Interviewer: The target is ATP synthase subunit delta from Eubacteriales, with the sequence: MAKLVSKVYGDALFSLAVEENRVDELWDETRAMKQVLSENPDFMAILEHPEMTMEKKMDVLQEVFQKELSQDMMGLLHVLVKKGRIGELIHVLAYFNECAMAYKKIGKVQIQTPMPLSEKQKKKIEQKLLEVSEYETLSVDYEIDKSLLGGIVIRIGNQVLDNSIRAKLDAMTRDLSKVRLSN

The starting minibinder is: MSERAKELKRMIRELKRMVMLLAAQKVIVEFYSDPGDKFAEKINKILAEIIEILDEMVEELEEELEEELS

Designer: All structures here, and all verdicts on whether binding rises, falls or holds, are computed rather than measured.

Interviewer: The first trial is L21->F/D55->R, in the binder's first and second helices, respectively. What happens?

Designer: The pair is predicted to strengthen binding greatly, and this becomes the parent, the design that new swaps are made on. F21 keeps leucine's contact with target E39 and also reaches N40, while binder M20 picks up target V36. Position 55 trades a salt bridge with target K67 for one with E68, leaving a like charge nearby either way. This trial alone cannot divide the credit.

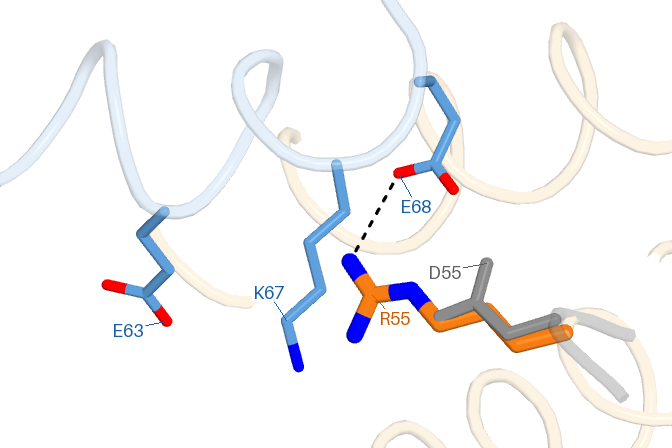
D55->R beside target E63, K67 and E68, with the old side chain gray, the new one orange and target residues blue. These views use one predicted model apiece and draw its polar contacts as dashes; some don't hold up in repeat predictions, and the text doesn't count them.

Interviewer: What does I28->Q do, in the first helix?

Designer: The modelled interface deteriorates sharply, so the parent stays. Isoleucine nestles against target N40, D42, F43 and I46. The glutamine variant cannot be placed reliably, leaving no new contacts to read. A polar amide probably suits the hydrophobic F43 and I46 poorly.

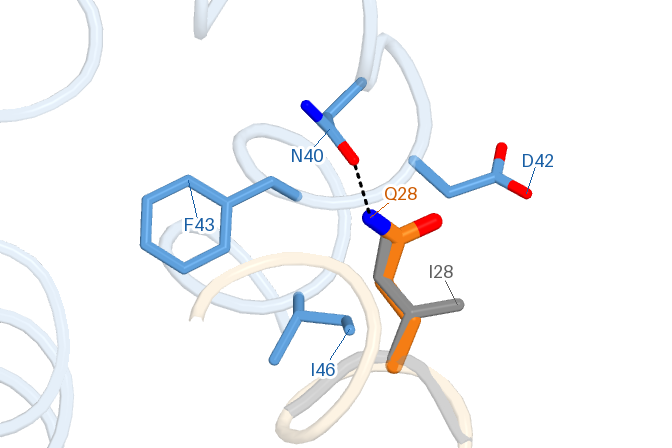
I28->Q with target N40, D42, F43 and I46.

Interviewer: And I28->F at the same spot?

Designer: It too is predicted to weaken binding greatly, and I28 stays. Again no dependable binding arrangement emerges. Phenylalanine is hydrophobic, so that property alone seems insufficient. Together, these trials suggest that the patch needs isoleucine's compact, branched shape as well.

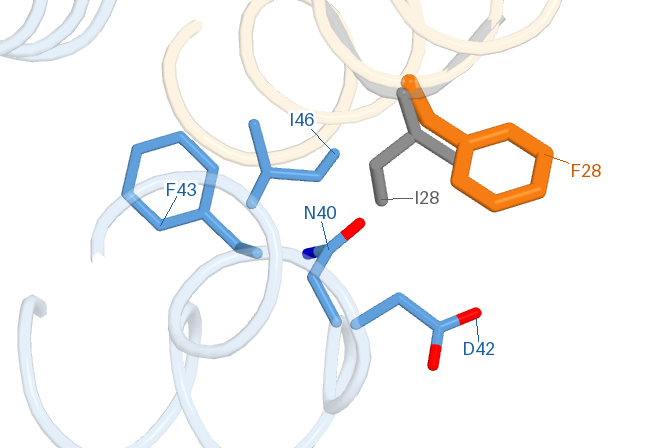
I28->F with target N40, D42, F43 and I46.

Interviewer: How about R13->W, earlier in that helix?

Designer: The modelled interface improves, making this the parent. Arginine lies against target D28 and forms a salt bridge with it. Tryptophan gives up the bridge but spreads across target D28, E29, A32 and L69. That broader coverage plausibly outweighs the lost charge pair and the contacts that lapse elsewhere: binder K16, I28 and Y32 leave target E68, N40 and D42, respectively.

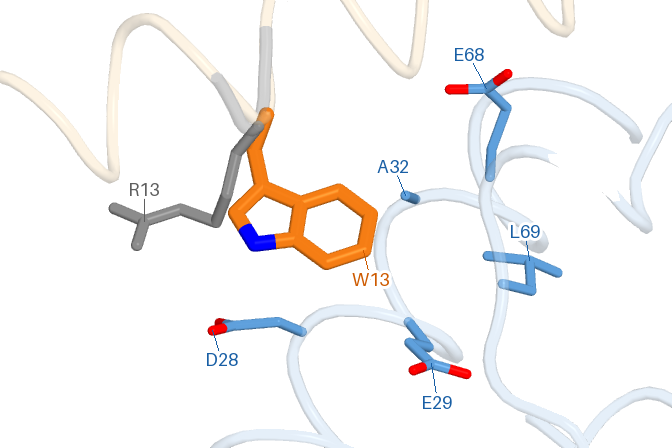
R13->W with target D28, E29, A32, E68 and L69.

Interviewer: What comes of F31->V, near that helix's far end?

Designer: It is predicted to weaken binding, so F31 remains. The ring spans target I46, H49 and M52, whereas valine reaches only I46. Binder Y32 regains target D42, but that apparently cannot make up for the shorter reach.

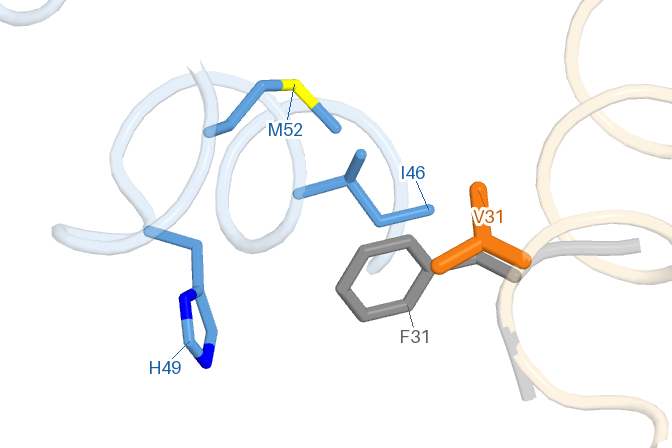
F31->V with target I46, H49 and M52.

Interviewer: R55->D restores the starting residue. What is the effect?

Designer: Predicted binding is about the same, and the parent keeps R55. Aspartate bridges to target K67 and sits near the like-charged E68, reversing arginine's situation, and binder K16 touches E68 again. With opposite charges side by side on the target, either residue probably meets both attraction and repulsion. This hints that L21->F matters more in the first trial, though the parent has since changed.

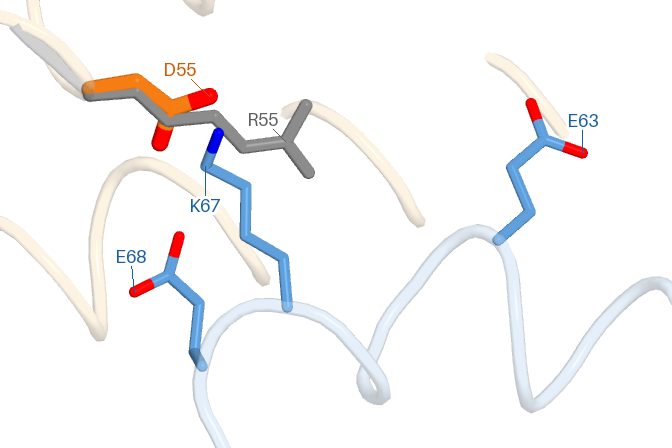
R55->D with target E63, K67 and E68.

Interviewer: What about R17->K, in the first helix?

Designer: The modelled interface holds steady, and the swap is not kept. Both residues rest on target A32 and Q35 and hydrogen-bond to Q35. Lysine also touches V36, without evident benefit. The two long, positive side chains seem to do much the same job.

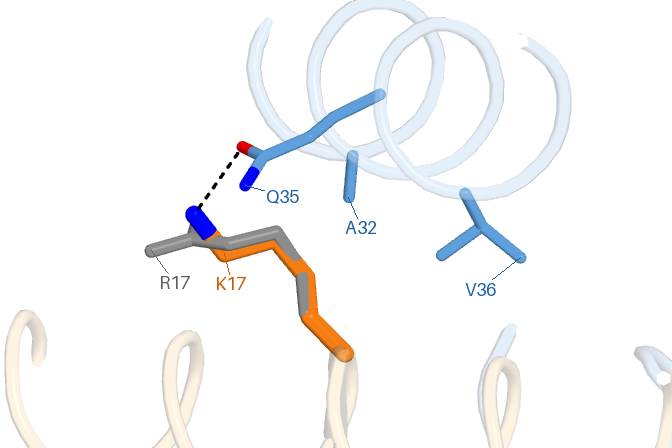
R17->K with target A32, Q35 and V36.

Interviewer: How does R17->I/F21->Y fare?

Designer: Predicted binding hardly moves, so the parent stands. Isoleucine still meets target A32 and Q35 but loses the hydrogen bond. Tyrosine covers target E39 and N40 as phenylalanine does, and binder A24 gains target V64. The hydrogen bond may be dispensable, although the swaps could also offset each other.

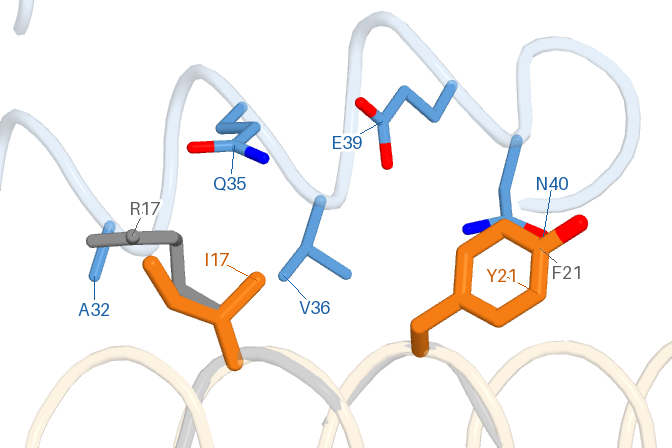
R17->I/F21->Y with target A32, Q35, V36, E39 and N40.

Interviewer: And F21->S?

Designer: This is predicted to strengthen binding, and it becomes the parent. The ring's packing against target E39 and N40 gives way to a hydrogen bond from serine to N40. Meanwhile binder K16 gains target E68, binder R17 leaves target A32, and binder Q25 loses its own hydrogen bond to N40. A small hydroxyl may suit this polar spot. Size alone is no rule, though, since the first trial's gain comes with a larger residue here: packing and hydrogen bonding may be alternative ways to engage N40.

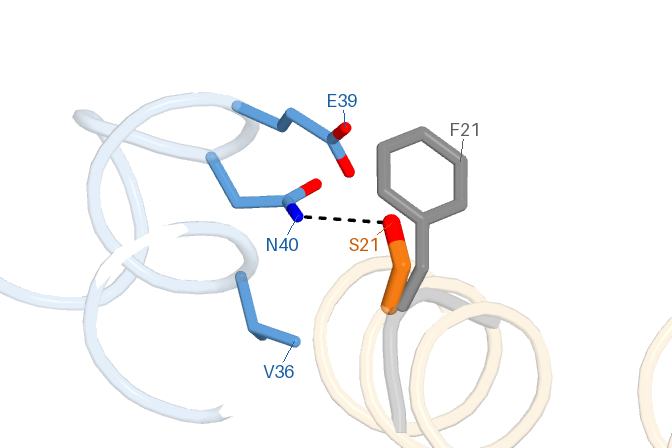
F21->S with target V36, E39 and N40.

Interviewer: With S21 in place, what does R17->K do?

Designer: It leaves predicted binding essentially unchanged, so R17 stays. In this parent, arginine touches target Q35 and forms a salt bridge with E39. Lysine drops the bridge, lies along target A32, Q35 and V36, and hydrogen-bonds to Q35. It looks like an even trade.

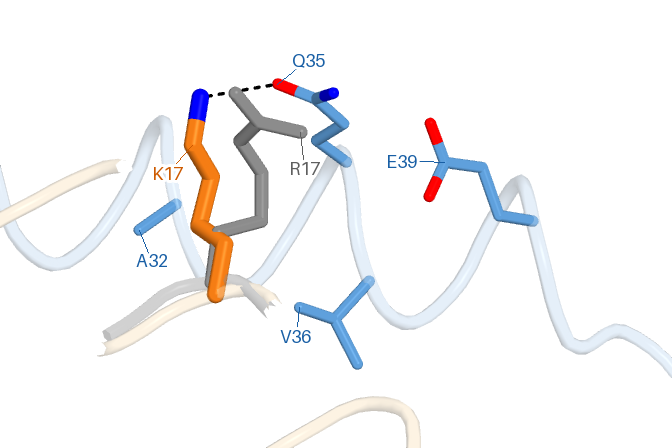
R17->K with target A32, Q35, V36 and E39.

Interviewer: K26->I/R55->A makes one swap in each helix. What follows?

Designer: The modelled interface deteriorates severely, and neither swap is kept. In the parent, K26 only grazes target E63, while R55 leans on target K67 and bridges to E68. The variant settles into no trustworthy position, so its contacts are unknown. Removing two positive charges near those glutamates may be the trouble. However, position 55 tolerates aspartate in an earlier parent, so it does not seem to require a positive charge by itself, and neither swap can be blamed alone.

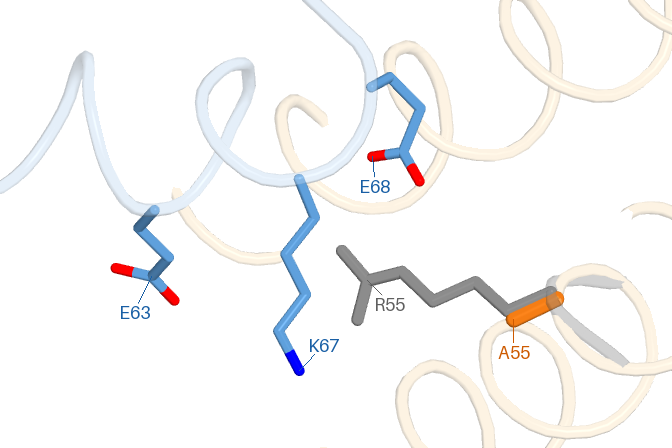
R55->A with target E63, K67 and E68, with the variant overlaid on the parent's pose.

Interviewer: What about R17->K/F39->K, which pairs the lysine at 17 with a swap in the binder's second helix?

Designer: The modelled interface improves, and both swaps enter the parent. K17 makes the same trade as before, and binder K26 gains a salt bridge with target E63. Since R17->K alone is neutral on the same parent, F39->K appears to make the difference, by itself or together with K17. Yet neither residue at binder position 39 touches the target consistently, so its contacts don't explain the gain.

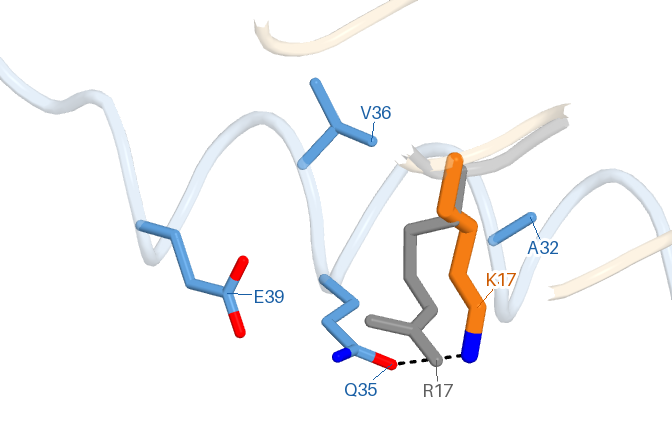
R17->K with target A32, Q35, V36 and E39.

Interviewer: What happens with M20->Q, midway along the first helix?

Designer: Binding is predicted to weaken, so M20 stays. Methionine sits among target V36, F65, E68 and L69. Glutamine keeps the first three but loses L69. Nearby, binder K9 loses its salt bridge with target D28, and binder W13 exchanges target E29 and L69 for R31 and a hydrogen bond to the D28 backbone. This largely hydrophobic patch probably prefers methionine to a polar side chain of similar length.

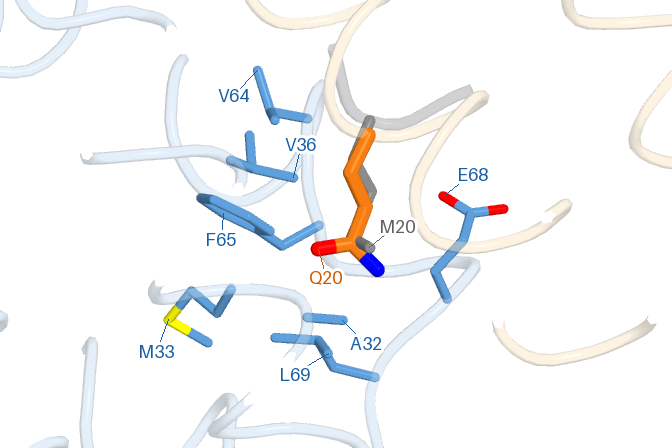
M20->Q with target A32, M33, V36, V64, F65, E68 and L69.

Interviewer: And S21->R/V27->L, both in that helix?

Designer: The modelled interface deteriorates, and the parent is unchanged. Arginine replaces serine's hydrogen bond to target N40 with a salt bridge to E39. Leucine keeps valine's contact with target V60 but meets V64 in place of F43. Losing either N40 or F43 could be the cost, and this trial cannot separate them.

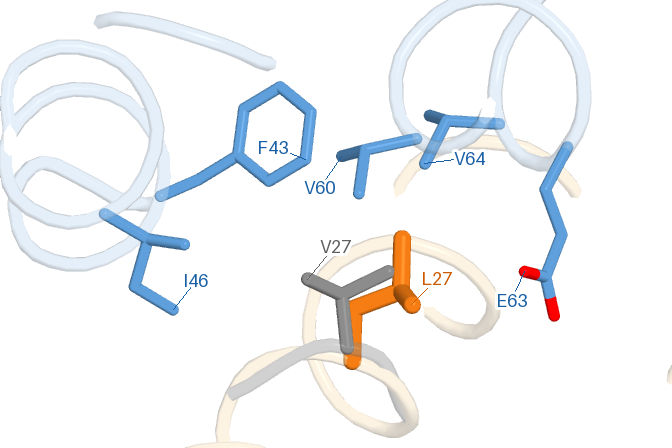
V27->L with target F43, I46, V60, E63 and V64.

Interviewer: How does Q25->T turn out, on the same stretch?

Designer: Predicted binding stays level, and Q25 remains. In this parent, glutamine again hydrogen-bonds to target N40, while the shorter threonine just brushes it. That bond seems to add little, perhaps because binder S21 also engages N40.

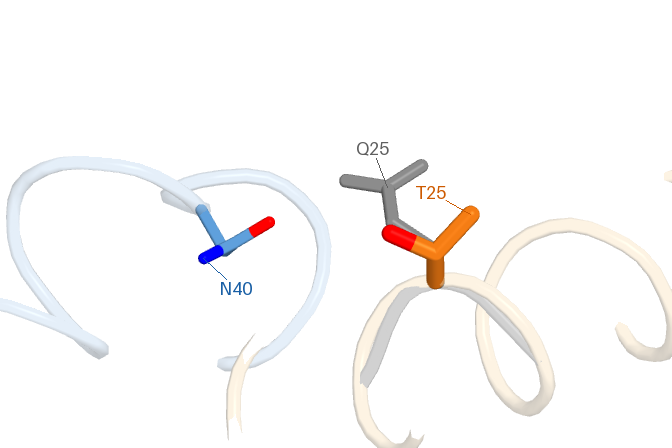
Q25->T with target N40.

Interviewer: Which design comes out best overall?

Designer: The current parent, which carries R13->W/R17->K/L21->S/F39->K/D55->R and is predicted to bind far more strongly than the start. Its sequence is: MSERAKELKRMIWELKKMVMSLAAQKVIVEFYSDPGDKKAEKINKILAEIIEILREMVEELEEELEEELS

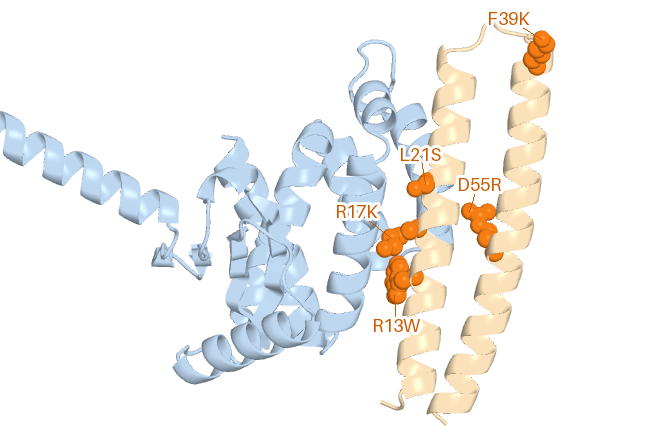
The final complex, with the target pale blue, the binder pale orange and the side chains that differ from the start as orange spheres.

Interviewer: So what does this target want from a binder?

Designer: The predictions favor a first helix with a well-fitted hydrophobic face. That means a broad aromatic at 13 reaching target A32 and L69, methionine at 20 against target V36, F65 and L69, isoleucine at 28 on target F43 and I46, and a ring at 31 extending to target H49 and M52. Among the residues tried at 21, they prefer serine, which hydrogen-bonds to target N40. Binder positions 17, 25 and 55 are more forgiving, and lysine at 39 is favored alongside K17 for reasons the contacts leave open.

They disfavor polar amides at 20 or 28, a bulky ring at 28 and a short side chain at 31. They also argue against enlarging 21 and 27 together, or stripping the charges from both 26 and 55.